Biochemist: The target is 7,8-dihydroneopterin aldolase from Alphaproteobacteria, with this sequence: MSPFAPQAAPGLAQPAHVPSARSGRRKVFVRDLEVVASVGVYEHEKRYEQRIVLSLELDVEDAYDGRSDRLEHVLDYGAVVEAVTRLVQKEHVNLIETLAERIAGQCLSDQRVKRVRVRIEKPDVLPAVRSVGIEIERGI

The starting minibinder is: SERERRRLRRKYEGIARHLEAMIEEGLASKEVLEEWIRQLEAMLKDSGYDREKAEKILKNLREKLAKV

Folding the sequences together gives this model.
């Protein structure tokens, strides 16, 4: 079951083979989503929320052939943003590595998502850097 | 813009809280913390952050570091 389903279920359309110039995949992305979240191992990080920046790249395979122009026939990136934001704000997480794995797992639970890259940054912790963070890539 | 100013204010106050905690918890050497405080001071000065608030932040950090 997709965590990113729009109101109309995308699965009603039968997959049709449509050649794609991108190896049969479409990249859906979220760039620099700012979320205020409770993350980190230090006591002040458990006491106070901080801004984090999330970036996602999803490699999607679906039956969309470009003709219907209907949202329910593609992965809804607004739904992705909403679901990821909810996951991130659900509870305190000590390691942003753990959070990244959870986000990747959520994305990959949609059968259309074959690969995901997740980047999580803490921009507000050290003065001489733009940010510190991690990036993972999961899937096939 | 006002949105950018709010974002920068959140950033500097976040850094200040992080440095304060690192001082209290002994998570970096005094030399490293002194350098990071100097870097925060430069950022506050260059950004046009409220001067009185900046002075209070820096004074608090330096006083706490001197006690370790």
């Amino acid at each position: 079951m997709s965590p990113f389903a729009p109101q109309a279920a995308p699965g009603l359309a039968q997959p049709a083979h449509v050649p794609s110039a991108r190896s049969g995949r479409r990249k859906v992305f979220v760039r620099d989503l700012e979320v205020v979240a409770s993350v980190g191992v230090y006591e002040h990080e458990k006491r106070y929320e901080q801004r984090i920046v999330l970036s996602l790249e999803l490699d999607v395979e679906d039956a969309y052939d470009g003709r219907s122009d209907r949202l329910e026939h593609v992965l809804d990136y607004g739904a992705v943003v909403e679901a990821v934001t909810r996951l991130v704000q659900k509870e305190h997480v000590n390691l942003i590595e753990t959070l990244a794995e959870r986000i990747a797992g959520q994305c990959l639970s949609d059968q259309r998502v074959k690969r995901v890259r997740v980047r999580i940054e803490k921009p507000d912790v050290l003065p001489a850097v733009r940010s510190v963070g991690i990036e993972i890539e999961r899937g096939i | 813009s006002e949105r950018e100013r709010r974002r920068l204010r959140r950033k500097y106050e976040g850094i200040a809280r992080h440095l304060e905690a690192m001082i209290e918890e002994g998570l970096a050497s005094k030399e490293v913390l002194e350098e990071w405080i100097r870097q925060l001071e430069a950022m506050l000065k260059d950004s046009g952050y409220d001067r009185e608030k900046a002075e209070k932040i820096l004074k608090n950090l330096r006083e706490k570091l001197a006690k370790v």

Structural biologist: All the structures and binding effects here come from computation, not measurement.

Biochemist: How would you categorise the binder mutation Arg10Phe: affinity-enhancing, reducing or neutral?

Structural biologist: Strongly enhancing, by prediction, so it becomes the incumbent. In helix 1, Arg10 only grazes the target's Val36, Arg51 and Asp124, whereas phenylalanine settles against Val36, Gln50 and Arg51. An uncharged ring probably suits this partly greasy, positively charged patch better.

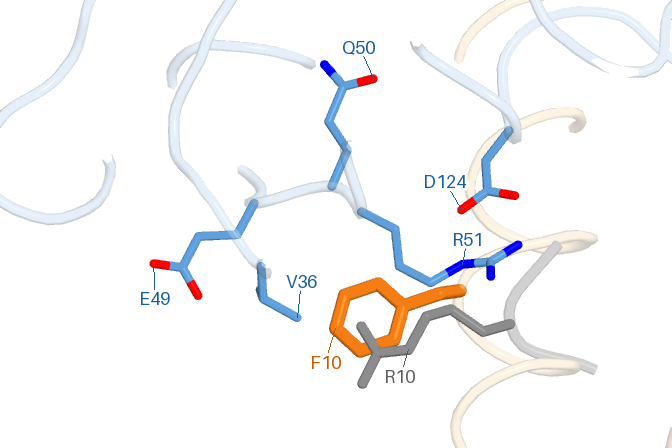
Arg10Phe, with the old side chain gray, the new one orange, and target residues including Val36, Gln50 and Arg51 blue. Dashes in these pictures mark polar contacts in a single prediction; the text counts only contacts that most of the models share.

Biochemist: Is Phe10Ala/Lys11Tyr/Gly14Thr neutral for binding?

Structural biologist: No, it's predicted to be very detrimental, and no reliable bound arrangement emerges. It removes the Phe10 ring and the lysine that hydrogen-bonds to the target's Pro123 backbone, while adding bulk near target Asp124. Any of these could be responsible.

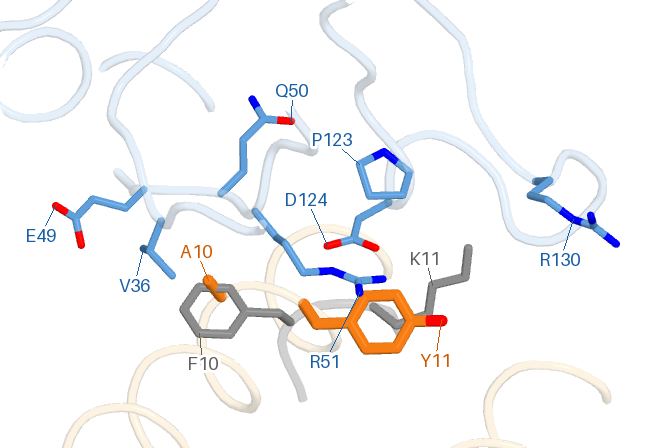
Lys11Tyr and Phe10Ala near target Val36, Arg51, Pro123 and Asp124.

Biochemist: Would Ile15Ser/Arg17Ile/Met43Arg outcompete the incumbent?

Structural biologist: No, it's expected to lose badly, and its placement is uncertain. In the incumbent, Ile15 lies along the target loop from Asp124 to Pro127, Arg17 meets target His44 and Tyr48, and Met43 meets target Pro127. All three change together, so I can't apportion blame.

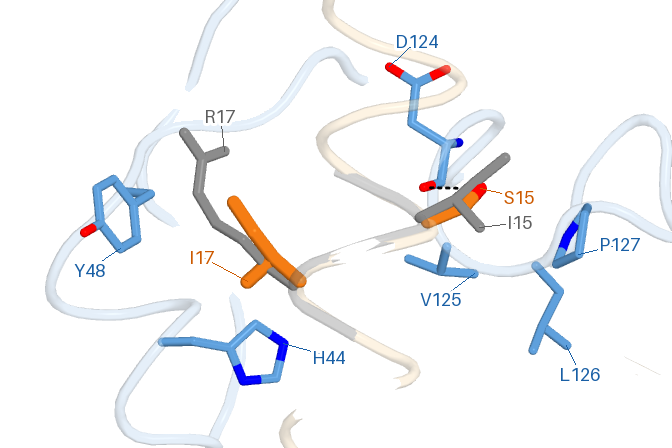
Ile15Ser and Arg17Ile with target His44, Tyr48 and Asp124 through Pro127.

Biochemist: Is binding lower or higher after Gly14Asn/Met43Leu?

Structural biologist: Much lower, as modelled. Asn14 gains a hydrogen bond to target Asp124, which glycine only brushes, and Leu43 keeps methionine's contact with target Pro127. However, binder Phe10 loses target Val36, and binder Ala21 replaces Arg17 against target His44. Extra bulk at position 14 may displace the helix, though neither mutation is isolated.

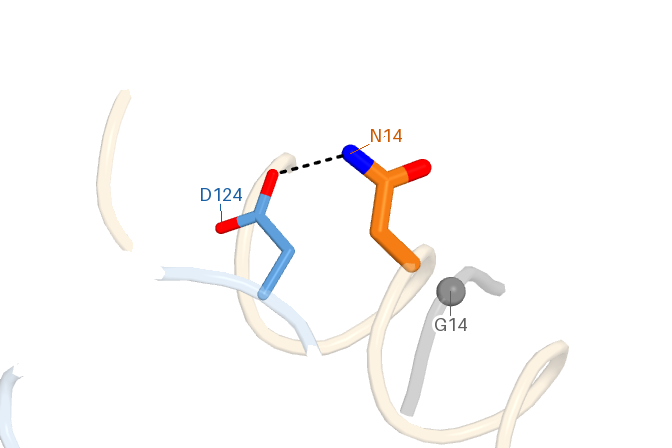
Gly14Asn beside target Asp124.

Biochemist: Does Ile15Ser alone count as affinity-enhancing, reducing or neutral?

Structural biologist: Sharply reducing in the prediction, with no dependable complex. Ile15 makes a backbone-to-backbone hydrogen bond with target Asp124 and rests against that residue, Val125, Leu126 and Pro127. This incumbent seems to need that hydrophobic bulk.

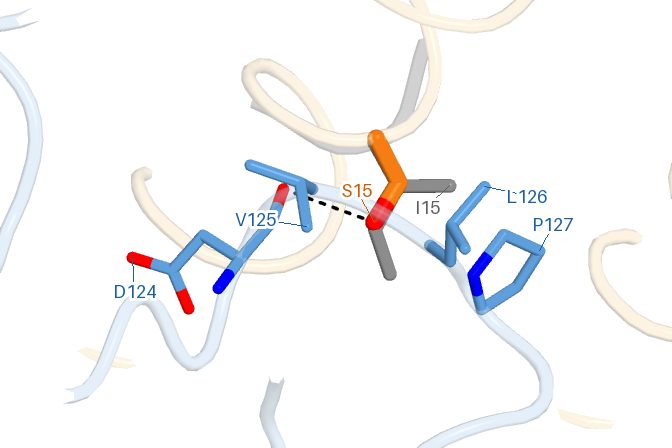
Ile15Ser beside target Asp124, Val125, Leu126 and Pro127.

Biochemist: Is Ala21Phe/Trp36Asn a neutral change?

Structural biologist: No, it's computed to be beneficial, and it becomes the incumbent. Ala21 hardly reaches target His44, but phenylalanine lies against both His44 and Tyr42. In helix 2, Asn36 keeps tryptophan's contact with target Pro127 and gives up Leu126, which binder His18 picks up. The aromatic contacts may explain the gain, but the credit belongs to the pair.

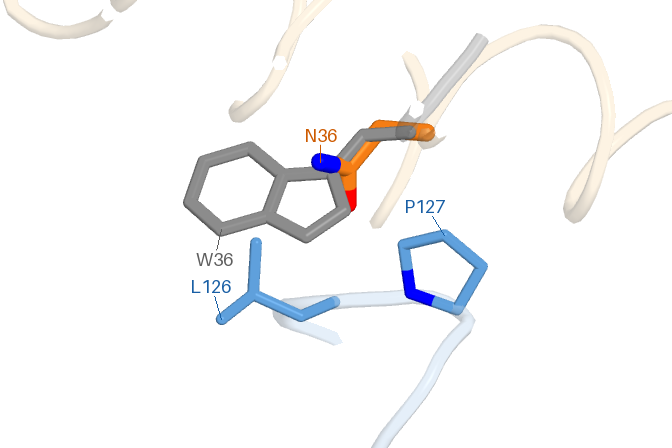
Trp36Asn beside target Leu126 and Pro127.

Biochemist: Would Lys11Glu/Gln39Lys beat the incumbent to the target?

Structural biologist: No, it's predicted to lose heavily, with no trustworthy binding geometry. Lys11 bonds to the target's Pro123 backbone and forms a salt bridge with Asp124, while Gln39 touches target Pro127. Glutamate can't donate that hydrogen bond and may repel Asp124, although Lys39 could also contribute.

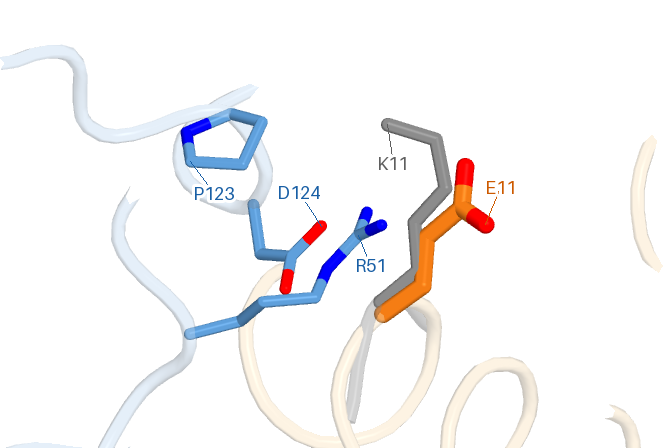
Lys11Glu near target Arg51, Pro123 and Asp124.

Biochemist: Does binding fall or rise with Arg6Pro/Asn36Thr?

Structural biologist: Predicted binding falls steeply. Position 6 loses only a glancing contact with target Val36, and Thr36 meets target Pro127 as asparagine does, so the contacts don't explain it. Proline might disturb helix 1.

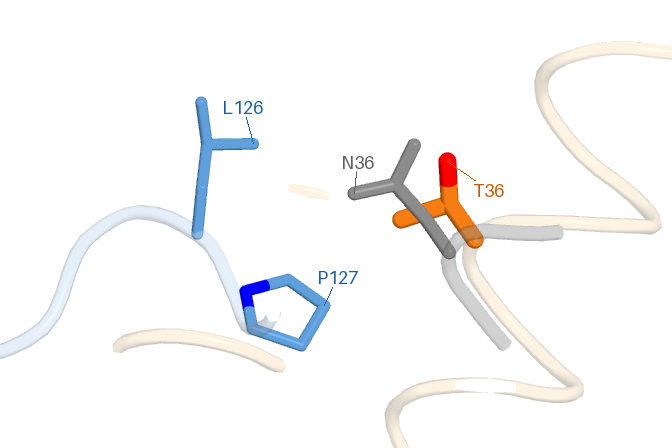
Asn36Thr beside target Leu126 and Pro127.

Biochemist: Which category fits Arg6His/Ile15Met/Leu40Gly: enhancing, reducing or neutral?

Structural biologist: Strongly affinity-reducing, as computed. Positions 6 and 40 remain marginal contacts, while Met15 keeps the backbone bond to target Asp124 but loses Val125. Binder Phe10 also loses target Arg51, and binder Lys11 its bond to target Pro123. Methionine may fit the loop poorly, or glycine may loosen helix 2.

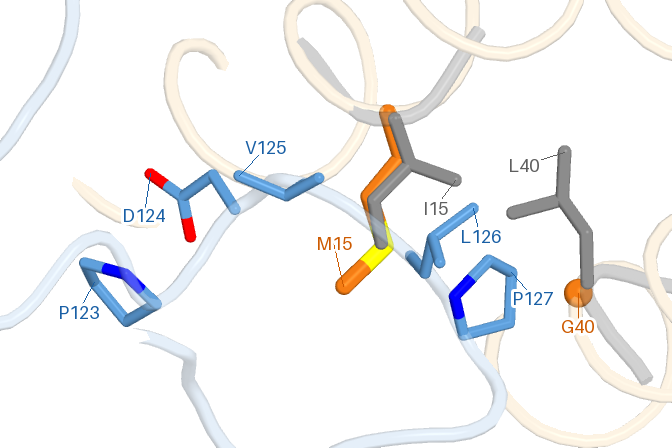
Ile15Met and Leu40Gly along target Pro123 through Pro127.

Biochemist: Is Ile15Pro neutral as far as binding goes?

Structural biologist: No, it's predicted to be detrimental. Proline still touches the target's Asp124 and Pro127, but loses Val125, Leu126 and the backbone bond to Asp124, plausibly because it has no amide hydrogen. Binder Lys11 also loses its bond to target Pro123 and its salt bridge to Asp124.

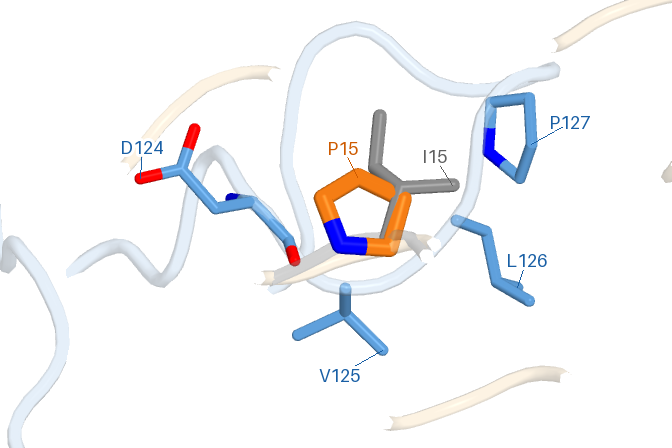
Ile15Pro along target Asp124 through Pro127.

Biochemist: Would Ile15Ser, made on the present incumbent, outcompete it?

Structural biologist: Yes, it's expected to, and it takes over. Serine keeps the backbone bond to target Asp124 and contacts with Leu126 and Pro127. Binder Lys11 trades its salt bridge for hydrogen bonds to the target's Leu126 and Val129 backbones, perhaps because the loop can settle closer. The same mutation fares very badly without Ala21Phe/Trp36Asn, so its effect appears to depend on that pair.

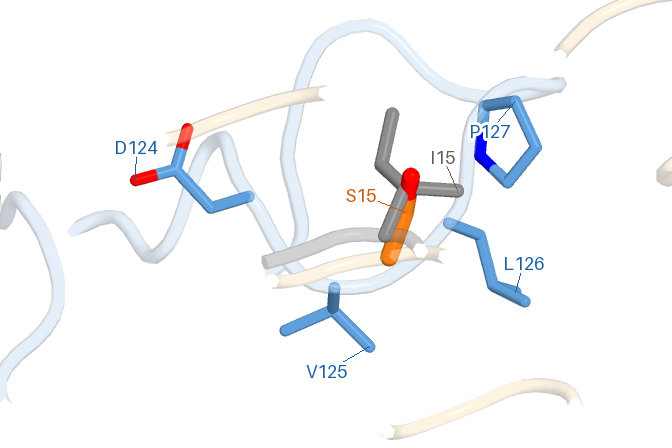
Ile15Ser along target Asp124 through Pro127.

Biochemist: Is binding lower or higher after Met43Glu?

Structural biologist: Far lower by prediction, and the candidate has no convincing placement. Met43, in helix 2, leans on target Pro127. A carboxylate is probably costly there, since the nonpolar ring offers nothing to replace the water it would shed.

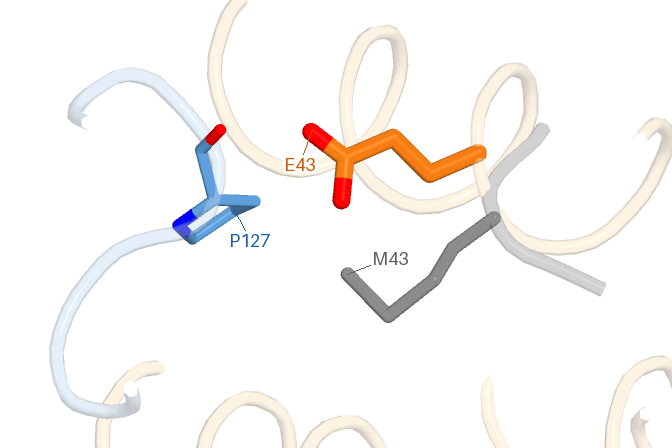
Met43Glu beside target Pro127.

Biochemist: How would you class the effect of Arg7Asp/Met43Trp on affinity?

Structural biologist: As a large predicted reduction. Arg7 forms a salt bridge with target Glu34 while sitting near Arg51; aspartate pairs with Arg51 instead and faces Glu34's like charge. Trp43 still meets target Pro127. Binder Arg3 and Arg6 pick up Glu34, but hydrogen bonds from binder His18 to target His44 and binder Asn36 to target Ala128 disappear. The new salt bridges apparently don't compensate.

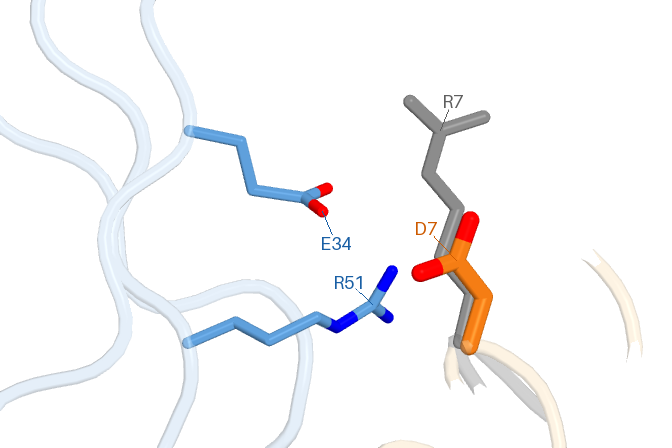
Arg7Asp near target Glu34 and Arg51.

Biochemist: Does Lys11Leu/Arg17Tyr leave binding unchanged?

Structural biologist: No, it's modelled as highly detrimental, without a credible complex. Leucine can't reproduce lysine's hydrogen bonds to the target backbone at Pro123, Leu126 and Val129. That is a likely cause, but replacing Arg17 against target His44 and Tyr48 may matter too.

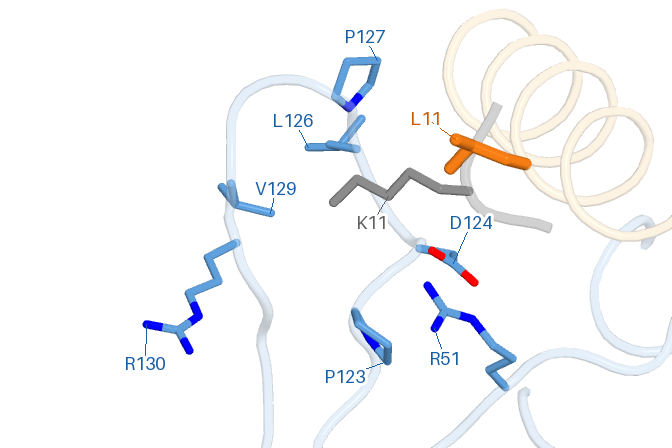
Lys11Leu among target residues including Pro123, Leu126 and Val129.

Biochemist: Would Arg6Met/Arg7Gln win out over the incumbent?

Structural biologist: No, it's predicted to fall far behind. Gln7 turns the salt bridge with target Glu34 into a hydrogen bond, and Met6 loses a faint contact with target Val36. Binder His18 also loses target Tyr42, and binder Asn36 its bond to target Ala128. Removing positive charge near Glu34 may be the cost.

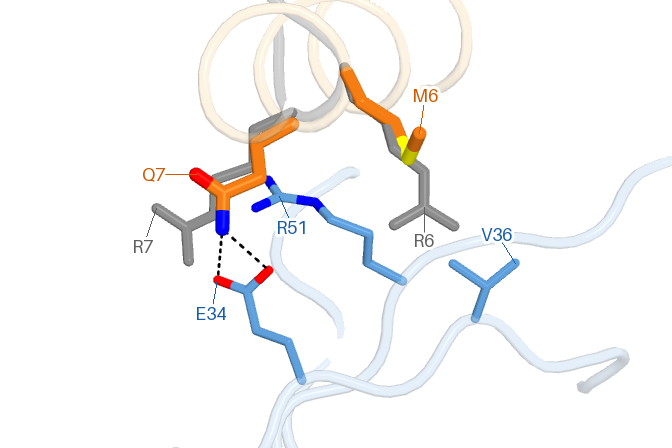
Arg7Gln and Arg6Met near target Glu34, Val36 and Arg51.

Biochemist: Is binding weaker or stronger with His18Asn/Gln39Val/Lys45Glu?

Structural biologist: Stronger, as computed, so all three carry forward. Asn18 keeps histidine's hydrogen bond to target His44 and adds one to the Val125 backbone, while giving up Tyr42 and Leu126. Val39 meets target Pro127 and Ala128 as glutamine does, and binder loop position 45 makes no lasting contact either way. Binder Met22 gains target Leu126. The extra hydrogen bond may help, but no candidate isolates it.

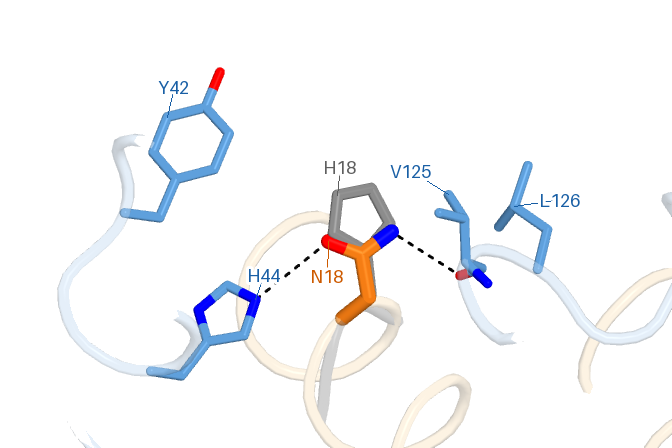
His18Asn with target Tyr42, His44, Val125 and Leu126.

Biochemist: Is Ser15Gly/Phe21Ser/Leu33Ile affinity-enhancing, reducing or neutral?

Structural biologist: Reducing, according to the prediction. Gly15 retains the backbone bond to target Asp124 but loses Leu126 and Pro127. Ser21 scarcely reaches target His44 and loses Tyr42, while position 33 stays out of the interface. The smaller side chains probably leave too much surface uncovered.

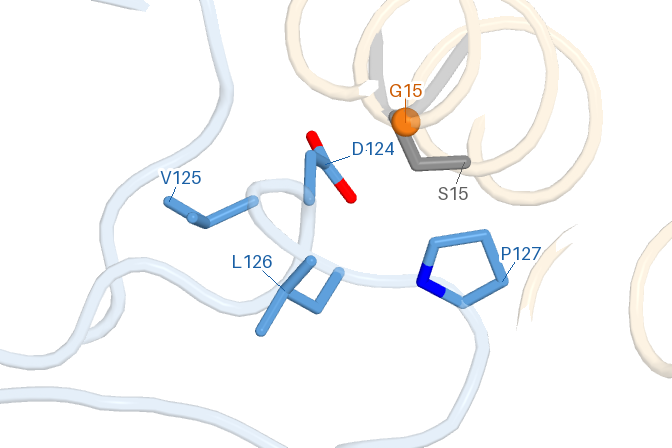
Ser15Gly along target Asp124 through Pro127.

Biochemist: Is Ser15Val a neutral mutation?

Structural biologist: No, it's predicted to be severely detrimental. Valine keeps serine's contacts and also presses against target Asp124, yet binder Lys11 loses its bonds to the target's Leu126 and Val129 backbones. Those are absent with Ile15 too, suggesting that a branched side chain here keeps the loop from closing around the lysine.

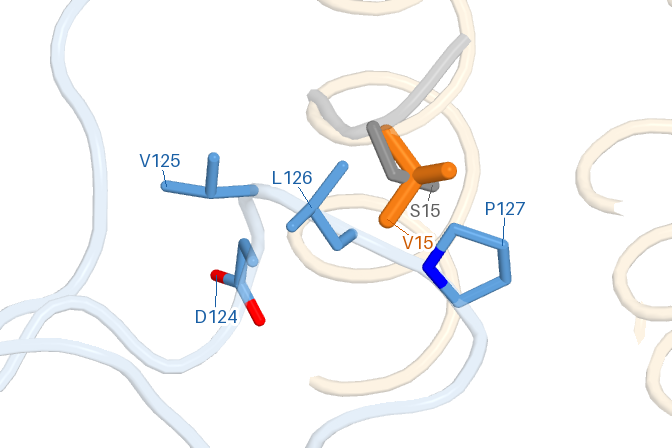
Ser15Val along target Asp124 through Pro127.

Biochemist: Which design comes out best overall?

Structural biologist: The one carrying Arg10Phe/Ile15Ser/His18Asn/Ala21Phe/Trp36Asn/Gln39Val/Lys45Glu. It's predicted to bind far better than the start, with a confidently modelled interface. Its sequence is: SERERRRLRFKYEGSARNLEFMIEEGLASKEVLEENIRVLEAMLEDSGYDREKAEKILKNLREKLAKV

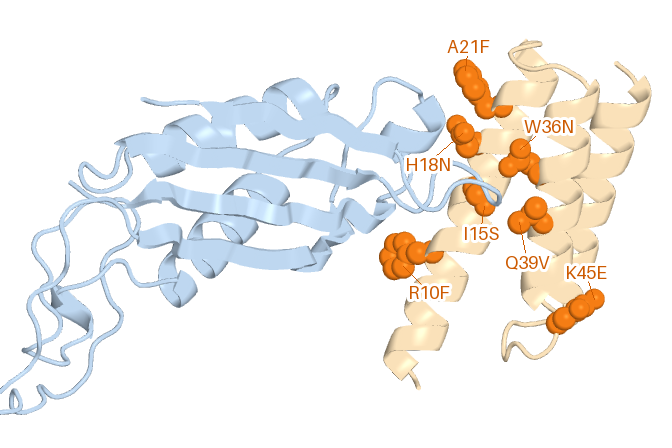
The whole final complex, with the target pale blue, the binder pale orange and the side chains that differ from the start as orange spheres.

Biochemist: What does this target want from a binder?

Structural biologist: The predictions favor a close fit to the target loop from Pro123 to Val129. Binder Lys11, Asn18 and Asn36 hydrogen-bond to its backbone, as does the main chain at position 15. Serine is preferred there, but only with Phe21 and Asn36 in place. Nonpolar binder residues Leu19, Met22, Val39, Leu40 and Met43 cover the target's Leu126 and Pro127.

Around that loop, they favor an aromatic ring at binder position 10 against target Val36, Gln50 and Arg51. Combined mutations also suggest another ring at 21 against target Tyr42 and His44, and arginine at 7 opposite target Glu34.

They disfavor proline or valine at binder position 15 and glutamate at 43. Replacing Lys11, enlarging Gly14 or putting helix breakers at 6 or 40 also looks risky, though those mutations only appear alongside others.